# A nanobody against a SnoaL-like protein

The surface this nanobody covers is largely helical, with a nonpolar patch of proline and tryptophan beside several acidic side chains. It belongs to a SnoaL-like protein from Promicromonosporaceae. All structures and outcomes here are computed rather than measured, with each effect drawn from comparing predicted interfaces.

Target sequence: MTTTRLSAHDLIDGWGRLWNGELGLAPWLVTDDFTIRFGNPALAADADALRGPEALAEFIGAFRAGRDGLRYATTVERSGPGHAVCVWRADDDAAGVRVGGIDVFDLGDDGRAAHVWSVTAGRPLA

Starting nanobody: DVQLQASGGGSVQAGGSLRLSCVASQNNVFAELSGWYRQVPGSQRERVALISGDRTRYAGSVEGRFTISRDNAKNSIYLQMNNLKPEDSAVYYCRAFYKKAYWGQGTQVTVSS

Computed backbone of the complex, before any changes:
Amino acid sequence: MTTTRLSAHDLIDGWGRLWNGELGLAPWLVTDDFTIRFGNPALAADADALRGPEALAEFIGAFRAGRDGLRYATTVERSGPGHAVCVWRADDDAAGVRVGGIDVFDLGDDGRAAHVWSVTAGRPLA
Amino acid sequence: DVQLQASGGGSVQAGGSLRLSCVASQNNVFAELSGWYRQVPGSQRERVALISGDRTRYAGSVEGRFTISRDNAKNSIYLQMNNLKPEDSAVYYCRAFYKKAYWGQGTQVTVSS
């Protein structure tokens, strides 16, 4: 697999779009052996076994079912060699949802995410 | 329910070409994420080519020889396979992710030396 290296900014922008329902982005943002760990126990049972971009797209699609009004935005980005971090928020005005979180990305050689730790806070952080 | 119909397999000599087709029973099935996979008996199914929007990605073993394409008007994706090698022999499956994952039933490609 040979492609242009994905910048951390483009990864984080794409990550937001992915969680907002652009599921076709998954294989361009995460590695074939991608894994994710959520701090939210409600998500952990389904996500701990998740491997790769197809499984991630299916997981996000299922998560968004019944949450059509949920919108994600990233507010703070940081990156360095082999890692990236974003601070995000999610809002659903009709459901009264306002939460935030921090995602930490371990990056593969081409800039795609190999692993993500995702922590949800009960309010926006930025 | 969505059905995918794969076709175009056959037997060819090494160095030859084949074009695989996959037709969907509904519109927009290939619009988000779709691709071709292949499987040899006793092995796991491997990703060969993906297409999403304007972007394509290929397994290293086929890059430069295979081309995936999509025709939205015909509800179809294609795999043009050039300079075929015996190691390309496999059953080829199309896949679409359209709200959920769908698989075609496969088409056999056999490349003789």
């Amino acid at each position: 697999m040979t492609t242009t290296r994905l910048s951390a900014h483009d990864l984080i922008d794409g990550w937001g779009r992915l969680w907002n329902g652009e599921l076709g982005l998954a294989p361009w943002l995460v590695t074939d052996d991608f894994t994710i760990r959520f701090g939210n126990p409600a998500l952990a049972a389904d996500a701990d076994a998740l491997r790769g971009p197809e499984a991630l797209a299916e997981f996000i699609g299922a998560f968004r079912a019944g949450r059509d009004g949920l919108r994600y935005a990233t507010t703070v980005e940081r990156s360095g060699p082999g890692h990236a971090v974003c601070v995000w928020r999610a809002d659903d005005d009709a459901a009264g949802v306002r939460v935030g979180g921090i995602d930490v990305f371990d990056l593969g050689d081409d800039g795609r995410a190999a692993h993500v730790w995702s922590v949800t806070a009960g309010r926006p952080l930025a | 329910d969505v059905q995918l119909q794969a076709s175009g397999g056959g037997s060819v000599q090494a160095g030859g070409s084949l074009r695989l087709s996959c037709v969907a029973s509904q519109n927009n099935v290939f619009a988000e994420l779709s691709g071709w996979y292949r499987q040899v008996p006793g092995s796991q199914r491997e990703r060969v080519a993906l297409i999403s929007g304007d972007r394509t990605r290929y397994a290293g073993s086929v890059e430069g020889r295979f081309t995936i394409s999509r025709d939205n008007a015909k509800n179809s994706i294609y795999l043009q396979m050039n300079n075929l090698k015996p190691e390309d022999s496999a059953v080829y499956y199309c896949r679409a992710f359209y709200k959920k994952a769908y698989w075609g039933q496969g088409t056999q490609v056999t490349v003789s030396s």

Numbering runs sequentially along each chain, with no antibody scheme. The binder's CDR1 and CDR2 loops meet the target around P27 and W28, while CDR3 lies against the helix bearing E58. Every substitution is in the binder, and each variant is built on and compared with the current lead, the best design so far.

## The edges of the site

What does R57K/K100G do to predicted binding? The binder's R57 rests on the target's P27 and W28, hydrogen-bonds to the P27 backbone and forms a salt bridge with D32, though it lies near the like-charged R112. The binder's K100 has no steady partner. Modelled binding strengthens, and both substitutions are kept. K57 retains the packing and stays near R112 but loses both polar bonds, while G100 makes no stable contact. These contacts do not explain the gain.

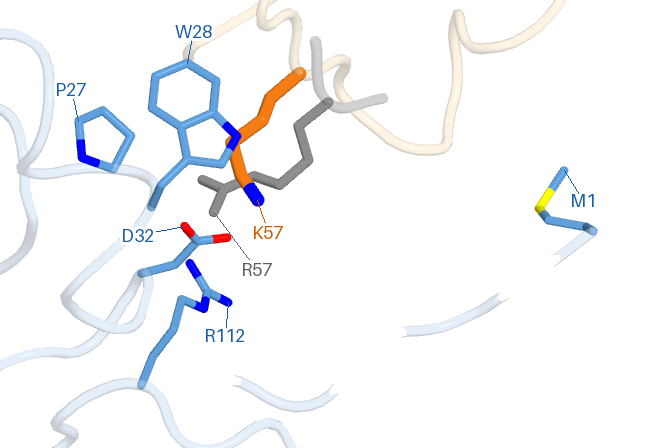
R57K, with the old side chain in gray, the new one in orange and target residues, including P27, W28, D32 and R112, in blue. Here and below, any dashes link polar atoms that lie close in one sampled model; some don't hold up in repeat predictions, and the text doesn't count them.

Does E32Q/K99R reduce the binder's predicted affinity? In CDR1, E32 only grazes the target from G21 to G24, and in CDR3, K99 has no lasting contact. No, it raises it, and this becomes the current lead. Q32 hydrogen-bonds to the target's L23 backbone, and R99 forms a salt bridge with D68. Removing a negative charge near the target's E22 may also help, but the credit cannot be divided.

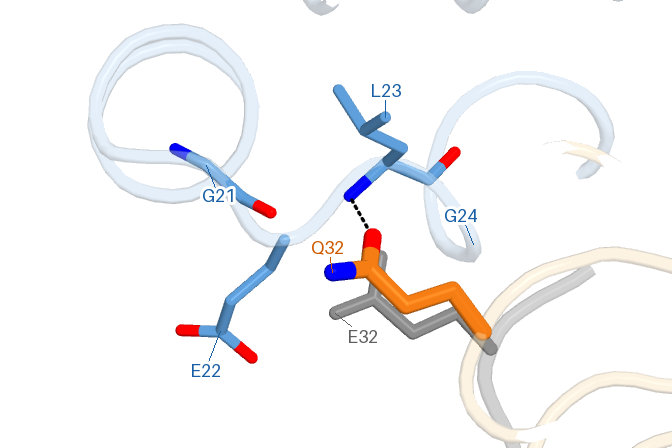
E32Q beside the target's G21, E22, L23 and G24.

## CDR2 and CDR3 across the two helical patches

In which direction does S52V/F97Y push binding? The binder's S52 sits against the target's G24 and W28 and hydrogen-bonds to the G24 backbone, while its F97 lies on E54, A57 and E58. Steeply downward, in the prediction, and the model finds no reliable pose. A branched valine or an added hydroxyl could each crowd a close fit.

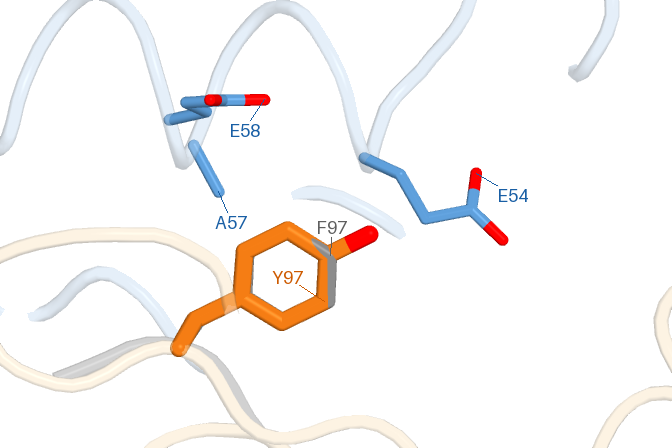
F97Y, laid onto the earlier design's pose, with the target's E54, A57 and E58.

If we swap in R55K/F97Y, does the binder hold on any differently? Its R55 leans on the target's W28, and F97 covers E54, A57 and E58. Yes, it is predicted to lose much of its hold. K55 still meets W28, but Y97 only brushes E54 and A57. Tyrosine, shared with the previous variant, is the likelier cause, though it is never tested alone.

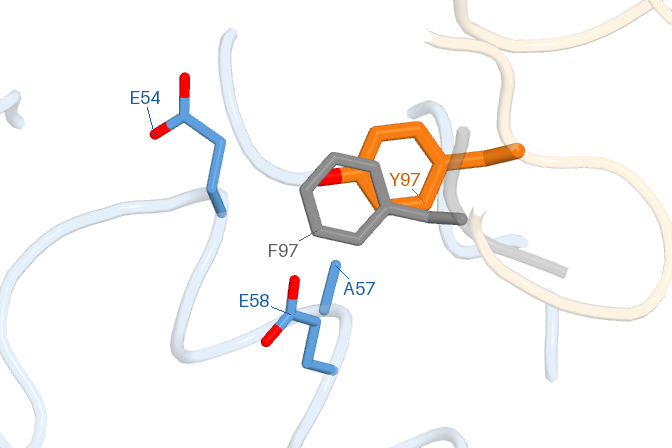
F97Y near the target's E54, A57 and E58.

Would S52G be a gain or a loss? It removes the serine that touches the target's W28 and hydrogen-bonds to the G24 backbone. A large predicted gain, and it joins the current lead. G52 itself scarcely touches the target, but the binder's L33 now reaches G24, R99 reaches A65, and K57 trades its packing on P27 for a backbone hydrogen bond. Glycine probably lets the surfaces settle together, which may be worth more than the serine's bond.

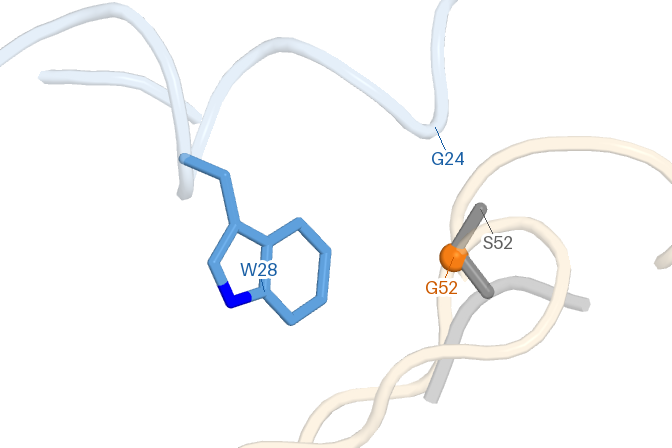
S52G next to the target's G24 and W28.

What does L50K/A101N do to binding? The binder's L50 lies against the target's P27, and its A101 against E58. Predicted binding weakens sharply, with no dependable pose. A charged lysine seems a poor partner for the nonpolar proline ring, although the larger asparagine may contribute.

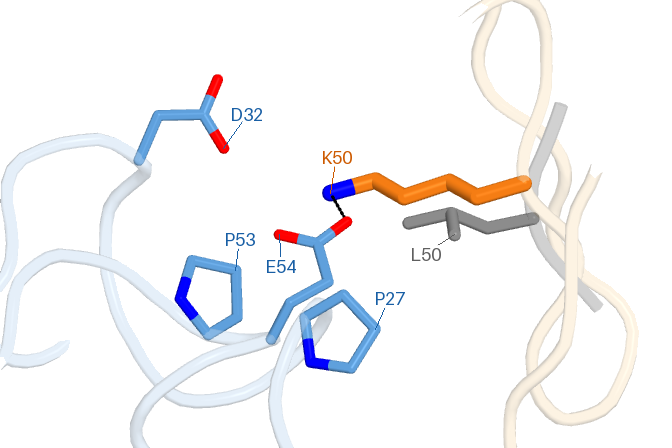
L50K with the target's P27, D32, P53 and E54.

## The acidic helix

Does R95H reduce affinity? R95, in CDR3, forms a salt bridge with the target's E58. Yes, the model has it falling a long way. H95 finds no steady partner, and the binder's F97 slips off E54, while new contacts from Q32 and R47 fail to compensate. Histidine is shorter and mostly neutral, so arginine's reach and charge probably both matter.

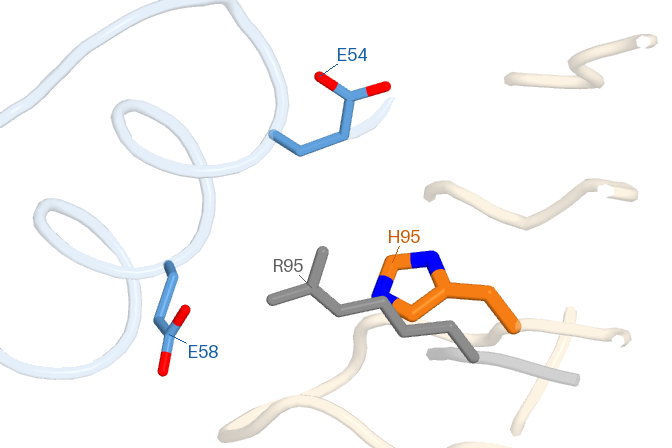
R95H facing the target's E54 and E58.

In which direction does R95N/Y98F push binding? The binder's R95 pairs with the target's E58, whereas Y98 merely skims L23. Far downward, according to the prediction. Neither new residue keeps a stable contact, and the binder's R99 leaves A65. Given the histidine result, the missing salt bridge is the likely cause.

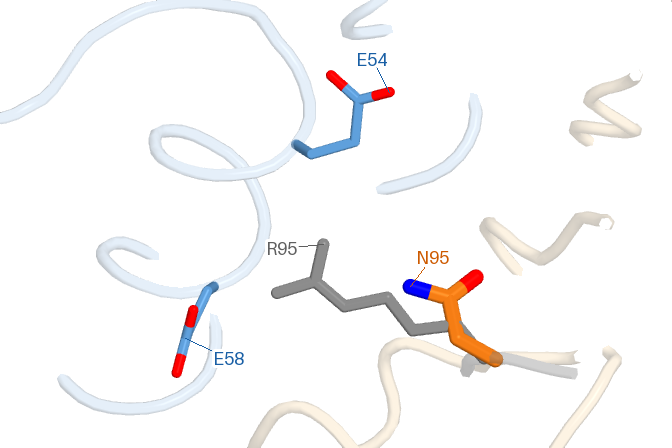
R95N with the target's E54 and E58.

## The P27 and W28 patch and its neighbors

If we swap in G52L/F97W, does the hold change? The binder's G52 lightly meets the target's G24 and W28, and its F97 rests on E54, A57 and E58. Yes, the expected hold is far weaker, and the model cannot place the binder with confidence. Both substitutions add bulk where there may be little room.

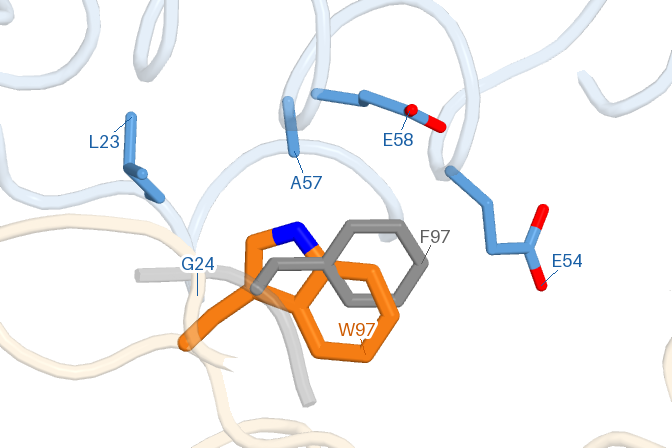
F97W among the target's L23, G24, E54, A57 and E58.

Would L33D/L50V be a gain or a loss? Both binder leucines press on the target's P27, and L33 also covers G24. A heavy predicted loss, with no trustworthy pose. Aspartate puts a charge against a nonpolar surface and valine shortens the reach, so either could undo the packing.

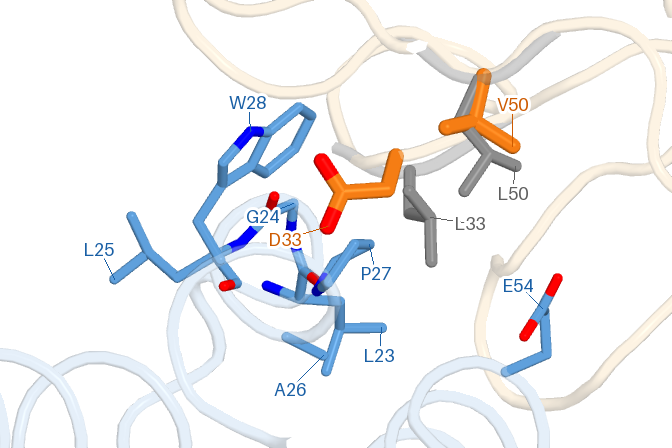
L33D/L50V, laid onto the earlier design's pose, with target residues L23 through W28 and E54.

What does G52P/G100S do to binding? The binder's G52 grazes the target's G24 and W28, and its G100 grazes E58, G61 and A62. It greatly weakens modelled binding. P52 packs against G24, P27 and W28, but the binder's L33 loses G24, K57 loses its hydrogen bond and F97 loses A57. S100 only brushes E58. Proline may gain its own contacts at its neighbors' expense.

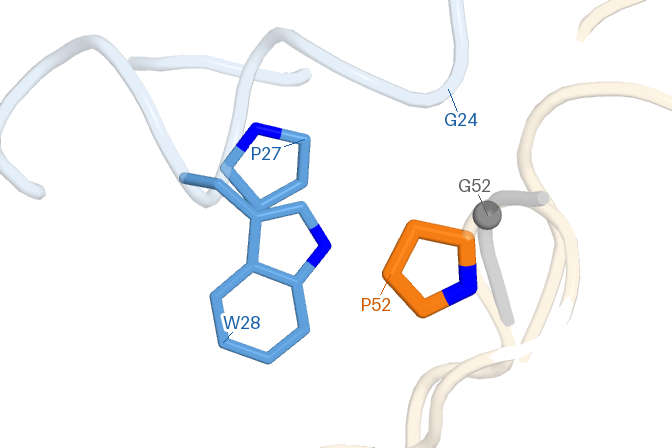
G52P against the target's G24, P27 and W28.

Does R55Y/F97N reduce affinity? The binder's R55 lies on the target's W28, and its F97 on E54, A57 and E58. Yes, predicted affinity drops sharply, and no convincing pose emerges. A small polar asparagine probably cannot replace the ring's broad contact, though Y55 may share the blame.

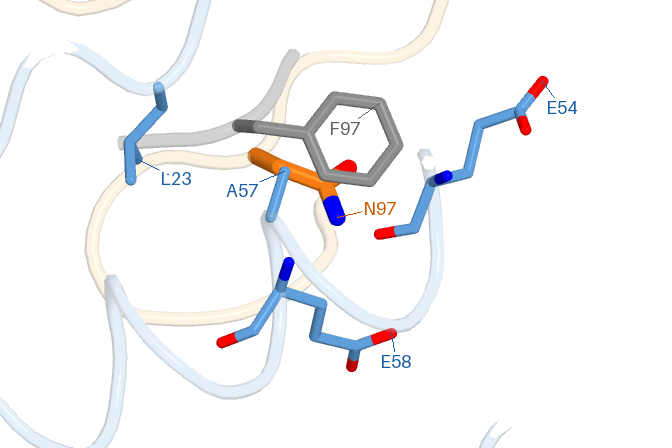
F97N, laid onto the earlier design's pose, with the target's L23, E54, A57 and E58.

In which direction does L33R push binding? This CDR1 leucine covers the target's G24 and P27. Strongly downward in the model, which no longer settles on a pose. Aspartate here also belonged to a much poorer variant, suggesting that this spot favors a nonpolar side chain over either charge.

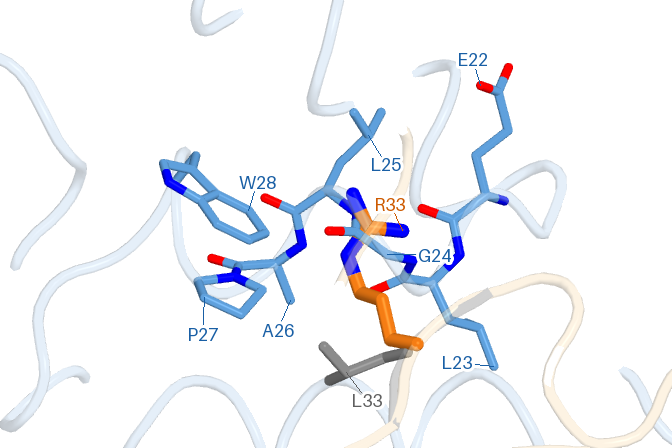
L33R, laid onto the earlier design's pose, with target residues E22 through W28.

If we swap in K57I/R95Y, does the binder hold on differently? Its K57 touches the target's W28 and hydrogen-bonds to the P27 backbone near R112, while its R95 pairs with E58. Yes, the computed hold is much poorer, and the pose is uncertain. Isoleucine would remove the like charge near R112, but losing R95 could account for the result by itself, so we learn little about position 57.

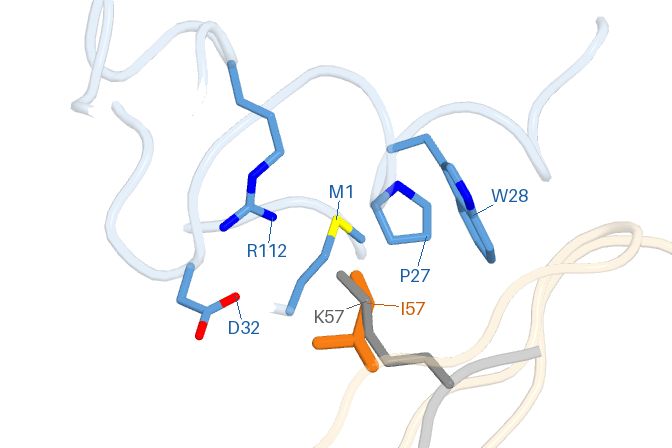
K57I with the target's P27, W28, D32 and R112.

Would Q32G/G52Y be a gain or a loss? The binder's Q32 lies along the target's E22 and L23, hydrogen-bonding to the L23 backbone, and its G52 sits lightly by G24 and W28. A large loss, as modelled. G32 has no steady contact. Y52 packs on G24, L25 and W28, yet the binder's K57 loses its hydrogen bond and R99 leaves A65. As with proline, filling position 52 may disturb the fit elsewhere.

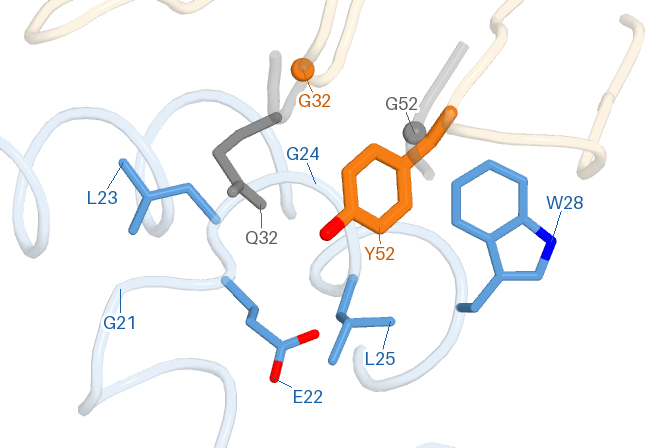
Q32G/G52Y with target residues G21 through L25 and W28.

## CDR1 and the far end of CDR3

What does S34A/A101S do to binding? The binder's S34 has no steady target contact, and its A101 touches the target's E58. It strengthens predicted binding, and both substitutions enter the current lead. S101 keeps the packing and adds a hydrogen bond to E58, while the binder's Q32 gains one to the G24 backbone. A small hydroxyl plausibly suits the carboxylate, though A34, still out of contact, could help indirectly.

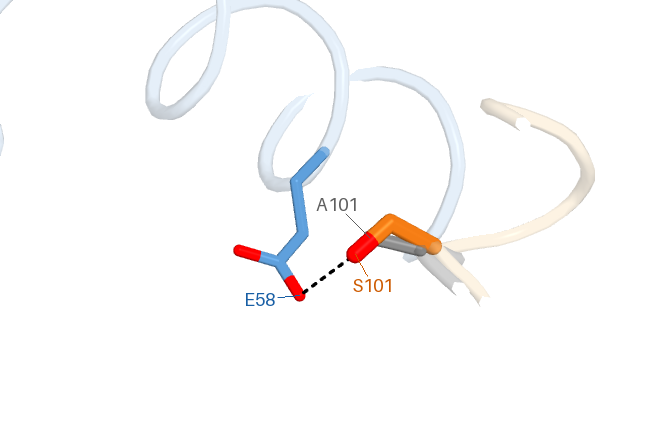
A101S beside the target's E58.

Does R99Q reduce affinity? The binder's R99 rests on the target's A65 and forms a salt bridge with D68. No, predicted affinity stays about the same, and the current lead keeps its arginine. Q99 holds the A65 contact without the bridge. This charge pair at the rim apparently adds little, unlike the one to E58.

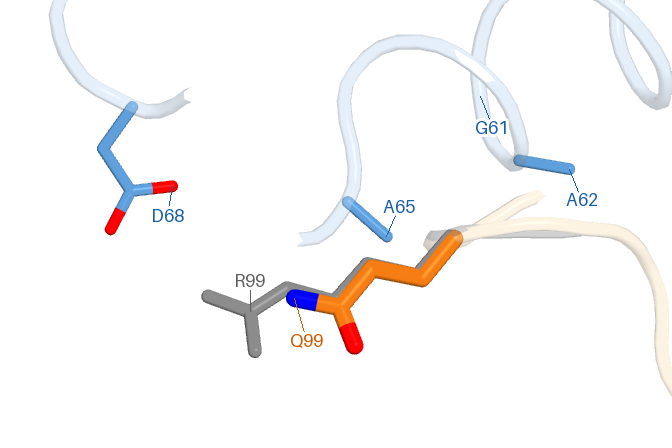
R99Q with the target's G61, A62, A65 and D68.

In which direction does G100L push binding? The binder's glycine passes lightly over the target's E58, G61 and A62. Downward, in the prediction. L100 barely reaches A62, and the binder's R99 exchanges its D68 bridge for a backbone hydrogen bond with A62. Since that bridge seems dispensable, a shift in the loop's shape is the likelier explanation.

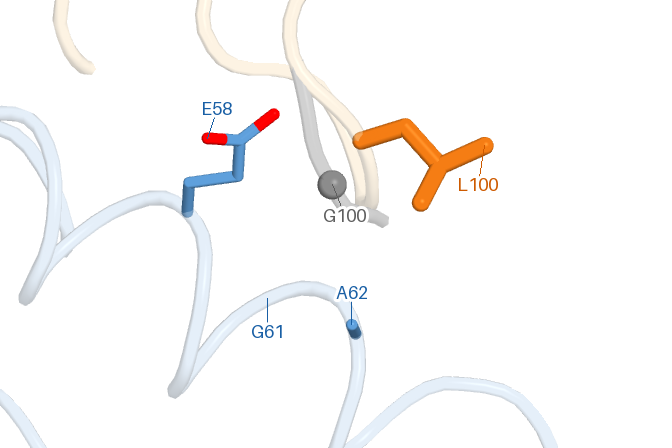
G100L near the target's E58, G61 and A62.

If we swap in Q32S/G100S, does the hold change? The binder's Q32 packs along the target's E22 and L23 and hydrogen-bonds to the L23 and G24 backbones, while its G100 skims E58, G61 and A62. Yes, the modelled hold loosens. S32 makes only glancing contact, S100 just brushes E58, and the binder's R99 loses D68. Serine is probably too short for glutamine's bonds, though losing the glycine may matter too.

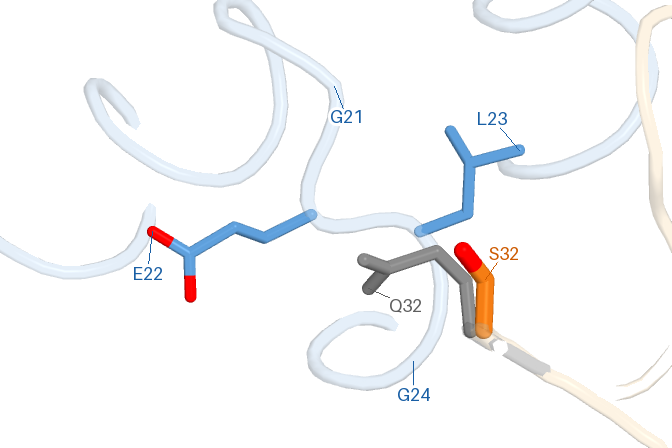
Q32S beside the target's G21, E22, L23 and G24.

## The whole interface

The best design carries E32Q, S34A, S52G, R57K, K99R, K100G and A101S. It is predicted to bind far better than the starting nanobody, with a confidently modelled interface.

Final nanobody: DVQLQASGGGSVQAGGSLRLSCVASQNNVFAQLAGWYRQVPGSQRERVALIGGDRTKYAGSVEGRFTISRDNAKNSIYLQMNNLKPEDSAVYYCRAFYRGSYWGQGTQVTVSS

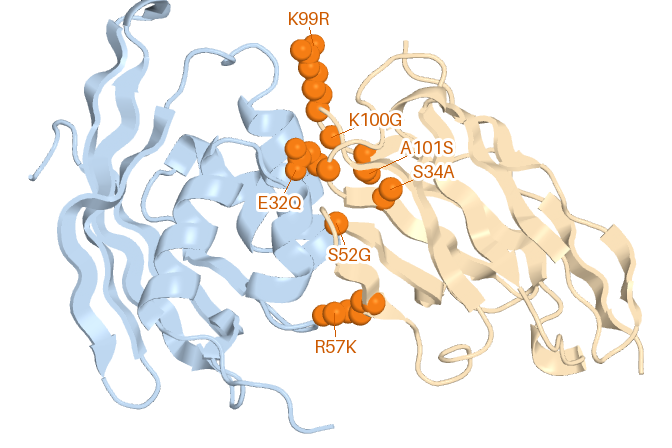
The final complex, with the target in pale blue, the binder in pale orange and side chains that differ from the start as orange spheres.

So what does this target want? The predictions favor nonpolar cover for its P27, supplied by the binder's L33 and L50, and glycine at binder position 52, beside the target's G24 and W28. The binder's R55 and K57 rest on W28, though neither is tested alone.

On the acidic helix, the predictions favor arginine at binder position 95 to pair with the target's E58, phenylalanine at 97 to lie along the helix, and a small hydrogen-bond donor such as serine at 101. The framework's Y37 and R47, never varied, engage the target's E54. At the edges, glutamine at binder position 32 reaches the target's backbone, glycine suits 100, and 99 accepts arginine or glutamine.

The changes to avoid, by these predictions, are charge on the leucines facing P27, bulk at binder positions 52 and 100, and loss of R95. Every variant replacing F97 also fares much worse, although each carries a second substitution.